# Redesigning an antibody Fv against a DUF1871 family protein

The target is a DUF1871 family protein from Niallia taxi.

Target sequence: MDNQEVNVELVMLLDEWDPFKIGKGNYDTEIADCVYAVHKIDNVEELAAKIQKIYEFSFEETIPMENCLSISAKLLLTKESGSCAL

Starting Fv: VH: EVQLVESGGGLVQPGGSLRLSCAASGFIFRGKKMNWVRQAPGKGLEWVSYILPGESNKYYADSVKGRFTISRDNAKNSLYLQMNSLRAEDTAVYYCARLGRSFVIYTPSPENDYWGQGTLVTVSS VL: DIVMTQSPLSLPVTPGEPASISCRSSQSLLNIFGNNLLDWYLQKPGQSPQLLIYLASNRFSGVPDRFSGSGSGTDFTLKISRVEAEDVGVYYCMQSDDLFTFGQGTRLEIK

Predicted starting complex, target first:
């Protein structure tokens, strides 16, 4: 995958995630911030903490860390598949 | 059916205050970013204020900063605009709106763009 | 601060003829996902604004096929292939890249 294809996959995963069960299309600002974070953070625990903070800032509701770790792992696997080209 | 109903408009003297309300129904209100947009008589649309789904993160147009306060009560499905130190140039129809569209390229249809019918605020001596 | 400039500001049209409205932003509205953060609204006489086109080129639900949006970066166009009487009103572009800014509006009238 190239970078644009990776970003599309990251967006799909995050939009399906729907951690507050309010429906797709309600997280675009948070998803954008998470995609930036995925490209800067390689550690699953660090990324999970960042994701938790991003959503908490907007919604003032804390996603359980277990759920943040799960999505973080999926996002990092997706990023790694996109960077295998060289 | 999504509905947004504004209320609280009226005639007020310069320097006065008004509080606008917007009652929301037909959707999960606590998940939506909400806006106030105004339109002076015979003029164009002007964005006024925006609030994130949480109740603390708020943004304002420069023309109203320090005078207007946006708020929401997610338990009551209600959006508010407290307008203080009103000026003649604040005379407008005020709309409650869900603005902004998903950046997600796989979901091209916006689920969230609806406007109320507006409430008129007249600031006149 | 993003400035949005529409042209023309007034657009008299004969029914059945095409119409074209231009919107220019002071900076690119293209984001990292390949979307242009530019929407088009119509305000019919006596009504609240309604969304027509989002992300520069996507028709909102229920908007007739005669409406189309195009452009990228700083230059955007709304076209109506064949104007009908119900299309009368004021058309606004709006950027959502940095908060929100509306264009000045284009008043479409039947002549």
């Amino acid at each position: 995958m190239d970078n644009q294809e990776v970003n599309v996959e990251l967006v799909m995963l995050l939009d399906e995630w729907d951690p507050f069960k309010i429906g797709k299309g309600n997280y675009d600002t948070e998803i954008a911030d998470c995609v930036y974070a995925v490209h800067k953070i390689d550690n699953v625990e660090e990324l999970a903490a960042k994701i938790q903070k991003i959503y908490e800032f907007s919604f003032e509701e804390t996603i359980p860390m277990e759920n943040c770790l799960s999505i973080s792992a999926k996002l990092l696997l997706t990023k790694e598949s996109g960077s295998c080209a060289l | 059916e999504v509905q947004l109903v504004e209320s609280g408009g009226g005639l007020v003297q310069p320097g006065g205050s008004l509080r606008l309300s917007c009652a929301a129904s037909g959707f999960i209100f606590r998940g939506k970013k909400m806006n106030w947009v105004r339109q002076a008589p015979g003029k164009g649309l002007e964005w006024v204020s925006y609030i994130l789904p949480g109740e603390s993160n708020k943004y304002y147009a420069d023309s109203v900063k320090g005078r207007f306060t946006i708020s929401r009560d997610n338990a009551k499905n209600s959006l508010y605009l407290q307008m203080n130190s009103l000026r003649a140039e604040d005379t407008a129809v005020y709309y409650c709106a869900r603005l902004g569209r998903s950046f997600v390229i796989y979901t091209p249809s916006p689920e969230n763009d609806y406007w109320g019918q507006g409430t008129l605020v007249t600031v006149s001596s | 601060d993003i400035v949005m400039t529409q042209s023309p500001l007034s657009l008299p049209v004969t029914p059945g003829e095409p119409a074209s409205i231009s919107c220019r932003s002071s900076q690119s509205l293209l984001n990292i996902f390949g979307n242009n953060l530019l929407d088009w609204y119509l305000q019919k006489p006596g009504q609240s604004p309604q969304l027509l086109i989002y992300l520069a080129s996507n028709r909102f639900s229920g908007v007739p096929d005669r409406f189309s949006g195009s452009g990228s970066g700083t230059d955007f166009t709304l076209k109506i292939s064949r104007v009908e009487a119900e299309d009368v009103g004021v058309y606004y572009c709006m950027q959502s890249d940095d908060l929100f800014t509306f264009g000045q509006g284009t008043r479409l009238e039947i002549k």

Every structure and binding outcome here comes from computation rather than measurement.

## 1. H:Phe103Val + H:Tyr106Val

With these changes in place, the target is predicted to be engaged better than by the starting Fv, so this variant becomes the working design. (H: and L: mark the heavy and light chains, each numbered sequentially; unprefixed residues are the target's.)

Both changes shrink aromatic residues in CDR-H3. H:Val103 lies against Asp28, as the phenylalanine does. H:Tyr106 rests on Val8 and Met12, whereas its replacement only grazes Val11, and H:Ile105 also leaves Val8. These losses do not explain the gain.

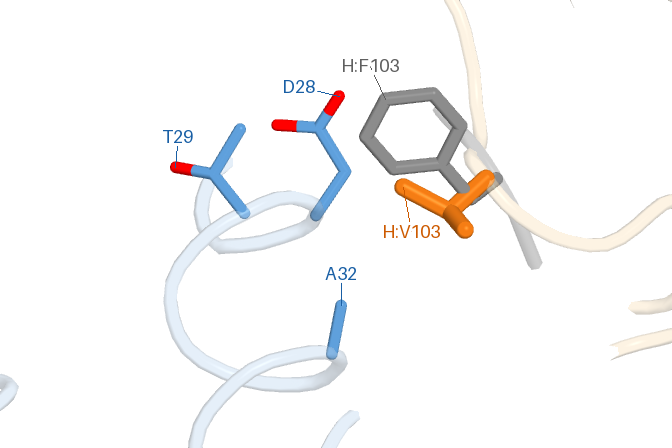
H:Phe103Val beside Asp28, Thr29 and Ala32, with the old side chain gray, the new one orange and target residues blue. Only one of the repeated predictions is pictured each time, with dashes for its possible hydrogen bonds; some don't hold up in repeat predictions, and the text doesn't count them.

## 2. H:Ile28Asp + H:Pro108Gly

This variant's computed binding is judged worse than the working design's, and it is set aside. In CDR-H1, H:Ile28 sits against Ile22, which aspartate scarcely reaches. Losing that hydrophobic pairing may outweigh a new hydrogen bond from the H:Ser102 backbone to Asp28. Position H:108 has no stable contact either way, though glycine could loosen CDR-H3.

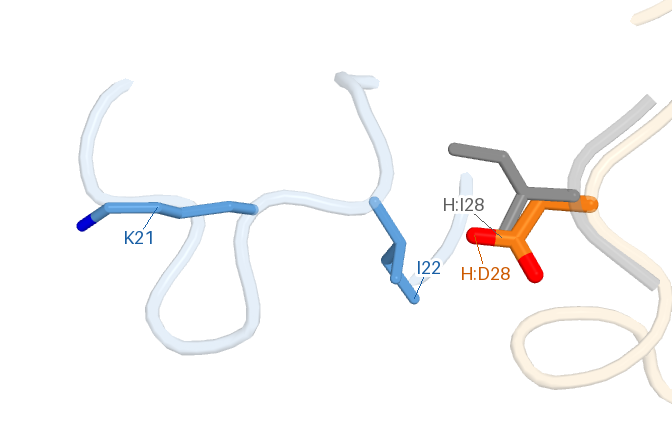
H:Ile28Asp with target Lys21 and Ile22.

## 3. H:Ser56Lys + H:Arg101Lys + H:Pro110Asp

These changes are predicted to strengthen binding, and all are carried forward. In CDR-H2, H:Lys56 keeps the backbone hydrogen bond to Glu60 and replaces serine's side-chain bond with packing. In CDR-H3, H:101 trades a salt bridge with Asp28 for contact with Thr29, while H:110 still lacks a steady partner. H:Lys33 gains a hydrogen bond to Thr29, and H:Val103 moves from Asp28 to Ala32. The benefit may lie in this resettling, but no single change can be credited.

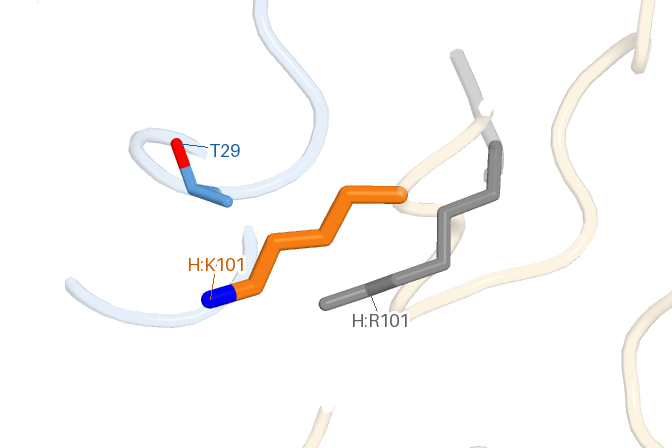
H:Arg101Lys near target Thr29, with the old binder laid onto the new pose.

## 4. H:Pro53Tyr + H:Glu55Arg + H:Lys56Arg

Per the model, this combination probably lowers affinity sharply, and it is dropped. In the working design, H:Pro53 leans on Phe59, and the backbones of H:55 and H:56 bond to Glu60. The variant cannot be placed reliably, so its contacts are unknown. Larger side chains may crowd this CDR-H2 turn.

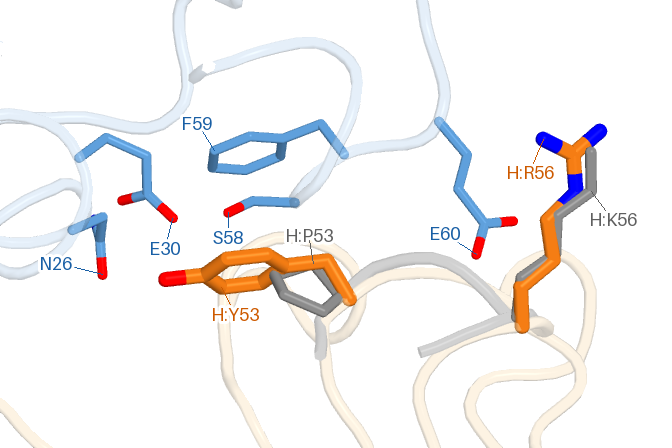
H:Pro53Tyr + H:Lys56Arg with target Glu30, Ser58, Phe59 and Glu60.

## 5. H:Arg30His + H:Glu55Leu + H:Ser102His

With this set in place, modelled engagement is far worse, and the working design stands. Beforehand, H:Arg30 forms a salt bridge with Glu61, the H:Glu55 backbone bonds to Glu60, and H:Ser102 brushes Asp28. No trustworthy pose emerges afterward. Histidine, shorter and mostly neutral, is plausibly a poor substitute in the salt bridge, though the other changes may contribute.

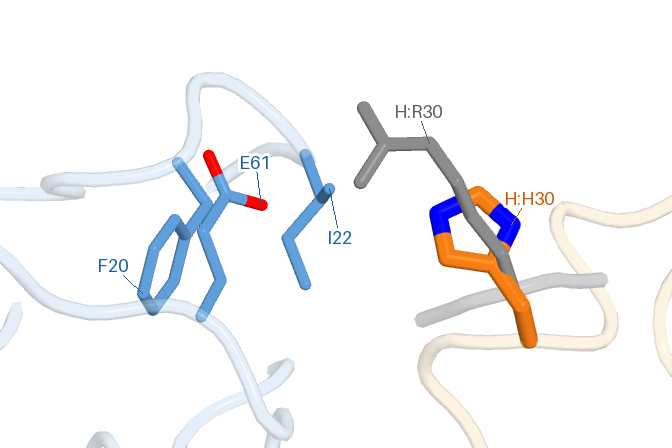
H:Arg30His with target Phe20, Ile22 and Glu61.

## 6. H:Pro53Asp + L:Asn58Arg

Compared with the working design, this variant has better predicted binding and replaces it. H:Asp53 retains the Phe59 contact and adds a backbone-to-backbone hydrogen bond with Ser58. Unlike proline, aspartate has an amide hydrogen to donate. That bond may offset its closeness to the like-charged Glu30, the loss of H:Lys32 packing against Asn26, and the lost links from H:Lys33 and H:Lys101 to Thr29. Position L:58, in CDR-L2, has no lasting contact before or after.

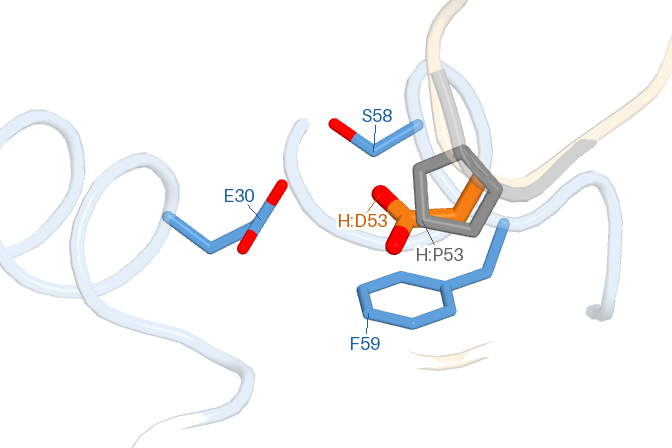
H:Pro53Asp with target Glu30, Ser58 and Phe59.

## 7. H:Gly54Ala + L:Ile32Val

This pair is predicted to weaken binding greatly and is not kept. H:Gly54 bonds backbone to backbone with Ser58, while L:Ile32 in CDR-L1 rests against Tyr36. The variant's pose is uncertain. The turn may need a conformation that only glycine adopts easily, and valine may cover less of the tyrosine.

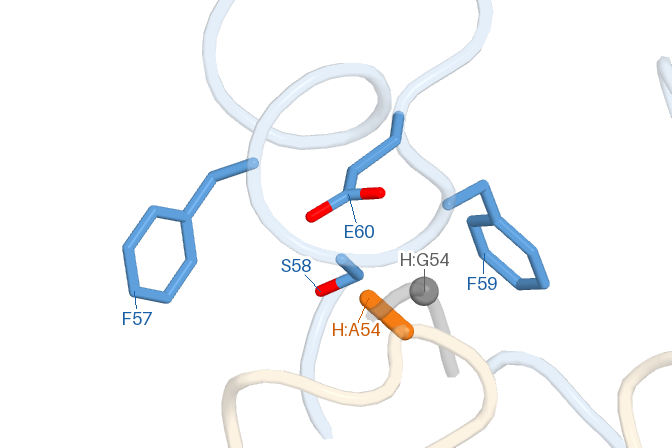
H:Gly54Ala beside target Phe57 through Glu60.

## 8. H:Leu52Ile + L:Ile32Leu

According to the model, these changes probably cost much affinity, so neither is retained. H:Leu52 fits against Phe57 and Ser58, and L:Ile32 against Tyr36; their replacements yield no dependable complex. Both changes preserve size and hydrophobicity, which suggests that branching matters at one site or both.

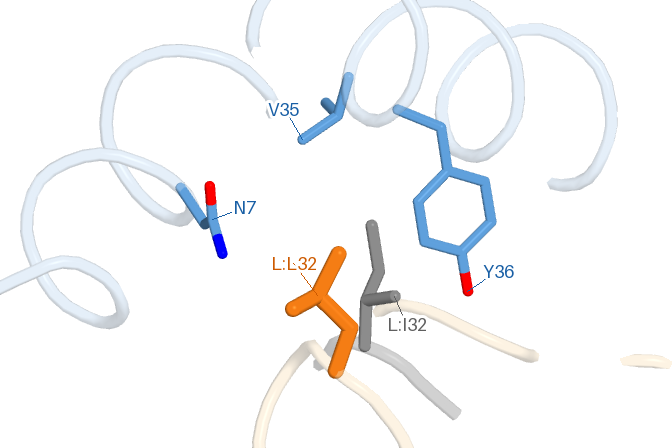
L:Ile32Leu with target Asn7, Val35 and Tyr36.

## 9. H:Gly31Pro + L:Phe33Tyr

With this pair in place, the target is expected to be engaged far less well, and the variant is discarded. H:Gly31 skims Ile22, Asn26 and Phe59, while L:Phe33 nestles among Asn7, Val11, Ala32 and Val35. The new contacts are unresolved. A hydroxyl may suit that largely nonpolar helical patch poorly, or proline may distort CDR-H1.

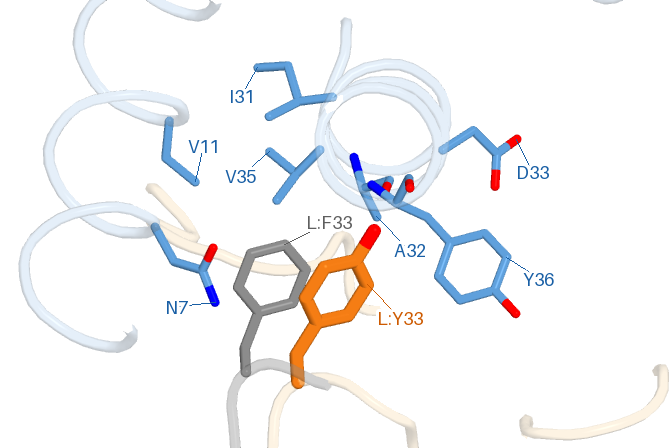
L:Phe33Tyr, laid onto the earlier pose, with target Asn7, Val11, Ala32 and Val35.

## 10. H:Lys32Arg + H:Gly54Ser + H:Arg98Tyr

This variant's modelled binding is judged far worse, leaving the working design unchanged. There, H:Lys32 hydrogen-bonds to Asn26, H:Gly54 bonds to Ser58, and H:Arg98 has no consistent target partner. The variant has no credible placement. Glycine's removal is again a suspect, but is not isolated.

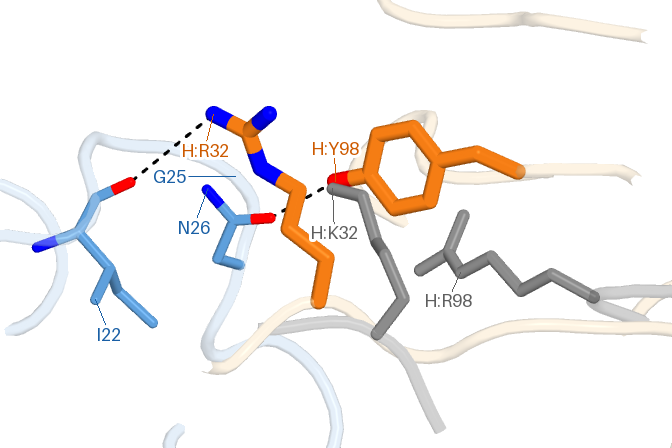
H:Lys32Arg + H:Arg98Tyr with target Ile22, Gly25 and Asn26.

## 11. H:Tyr59Phe + L:Phe33Lys

These changes are predicted to weaken binding severely and are rejected. H:Tyr59 only brushes Phe57, whereas L:Phe33 covers the patch around Val11 and Val35. Without a reliable new pose the cause is uncertain, but burying lysine's charge there seems the likelier problem.

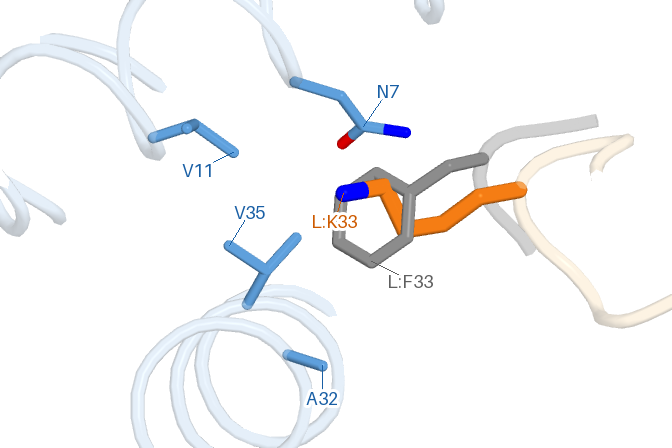
L:Phe33Lys, laid onto the earlier pose, with target Asn7, Val11, Ala32 and Val35.

## 12. H:Lys32Gln + H:Gly54Lys

Per the model, this pair probably lowers affinity by a wide margin, and it is dropped. H:Gln32 preserves the hydrogen bond to Asn26, and H:Lys54 gains contact with Glu60 and a salt bridge to Glu61. However, the pose shifts: H:53 and H:54 lose their backbone bonds to Ser58, and H:Leu52 leaves Phe57. The original fit apparently matters more than the new charge pair, even with H:Asp53 now clear of Glu30.

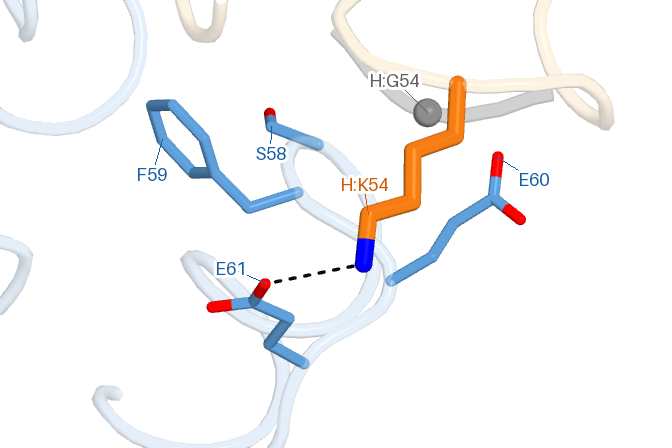
H:Gly54Lys beside target Ser58 through Glu61.

## 13. H:Ile28Thr + H:Leu52Pro + H:Lys56Arg

With these changes in place, predicted engagement is much poorer, and the working design stays. H:Arg56 adds a salt bridge to the existing Glu60 contacts, and H:Asp53 is no longer close to Glu30. Yet H:Thr28 loses Ile22, and H:Pro52 keeps Ser58 but loses Phe57. Better charge pairing seems unable to repay the missing hydrophobic contacts.

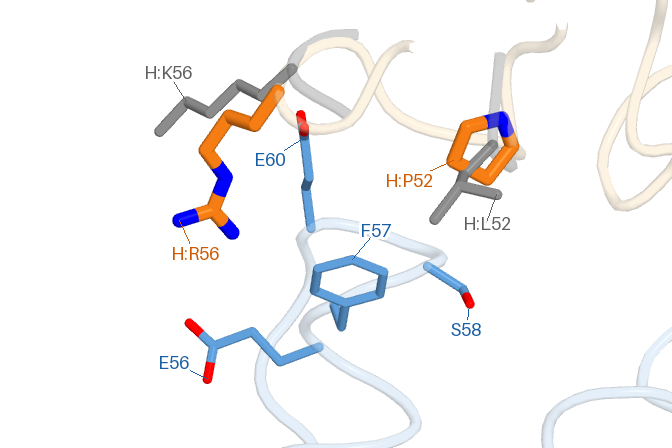
H:Leu52Pro + H:Lys56Arg with target Glu56, Phe57, Ser58 and Glu60.

## 14. H:Lys32Arg + L:Phe33Leu

Against the working design, this variant's computed binding is judged better, and both changes are adopted. H:Arg32 keeps the Asn26 hydrogen bond and adds one to the Gly25 backbone, as its broad guanidinium group allows. L:Leu33 meets the same residues as phenylalanine, suggesting that the patch needs no aromatic ring. Elsewhere, H:Lys101 gains a salt bridge with Asp28 and H:Val104 loses contact with Val11. Either change could be responsible for the gain.

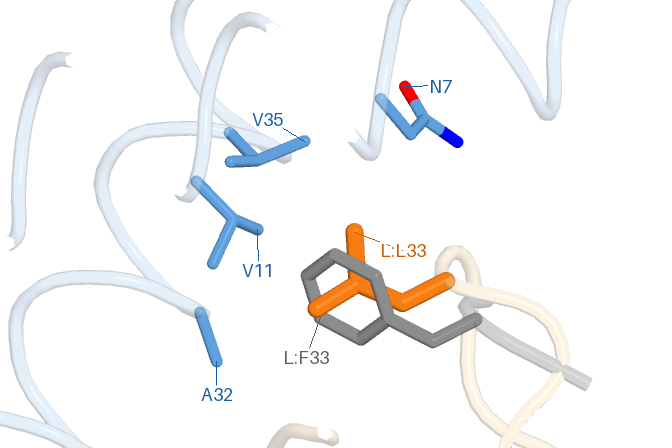
L:Phe33Leu with target Asn7, Val11, Ala32 and Val35.

## 15. H:Gly54Asn + H:Tyr59Leu

This pair is predicted to weaken binding greatly and is not kept. It alters the glycine bonded to Ser58 and the tyrosine at the edge of Phe57, and no convincing pose results. Asparagine often substitutes for glycine in turns, so there may simply be no room for a side chain, although H:Leu59 could also contribute.

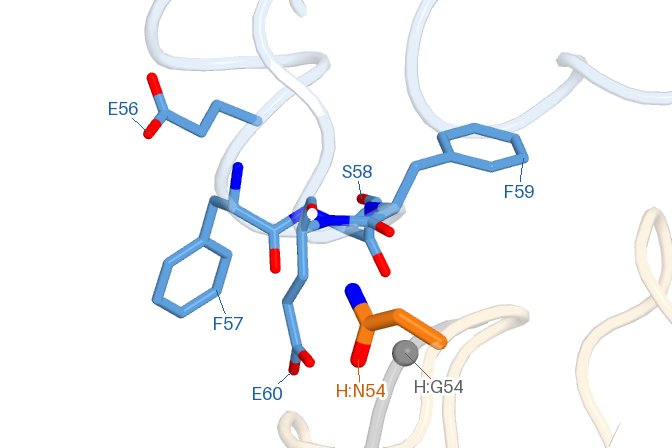
H:Gly54Asn, laid onto the earlier pose, beside target Glu56 through Glu60.

## The resulting design

Variant 14 is the overall best, with far better predicted binding than the start and a confidently modelled interface. It carries H:Lys32Arg + H:Pro53Asp + H:Ser56Lys + H:Arg101Lys + H:Phe103Val + H:Tyr106Val + H:Pro110Asp + L:Phe33Leu + L:Asn58Arg.

Final Fv: VH: EVQLVESGGGLVQPGGSLRLSCAASGFIFRGRKMNWVRQAPGKGLEWVSYILDGEKNKYYADSVKGRFTISRDNAKNSLYLQMNSLRAEDTAVYYCARLGKSVVIVTPSDENDYWGQGTLVTVSS VL: DIVMTQSPLSLPVTPGEPASISCRSSQSLLNILGNNLLDWYLQKPGQSPQLLIYLASRRFSGVPDRFSGSGSGTDFTLKISRVEAEDVGVYYCMQSDDLFTFGQGTRLEIK

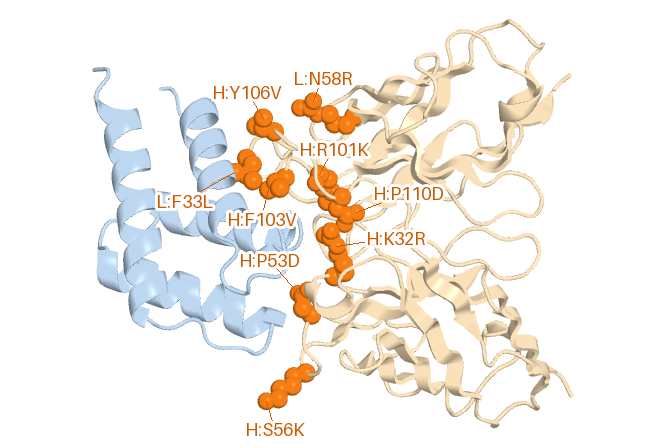
The final complex, with the target pale blue, the binder pale orange and side chains that differ from the start as orange spheres.

## What this target wants from a binder

Because every variant combines changes, preferences at single positions are inferences. The predictions favor a CDR-H2 that follows the target from Phe57 to Glu60. H:Leu52 and H:Asn57 hold Phe57, the backbones of H:Asp53 and H:Gly54 bond to Ser58, and those of H:Glu55 and H:Lys56 bond to Glu60.

They also favor aliphatic side chains on nonpolar surfaces: H:Ile28 on Ile22, H:Ile105 on Val11, L:Ile32 on Tyr36, and L:Leu33 among Val11, Ala32 and Val35. Basic residues complement the acidic sites, pairing H:Arg30 with Glu61, H:Lys33 with Glu30, and H:Lys101 with Asp28. The compact H:Ser102 and H:Val103 also bond to Asp28 through their backbones, while H:Arg32 supplies hydrogen bonds to Gly25 and Asn26.

The predictions disfavor variants that replace H:Gly54, reshape H:Leu52 or L:Ile32, or put polar groups at H:28 or L:33. An added salt bridge is not expected to compensate for lost backbone pairing or hydrophobic fit.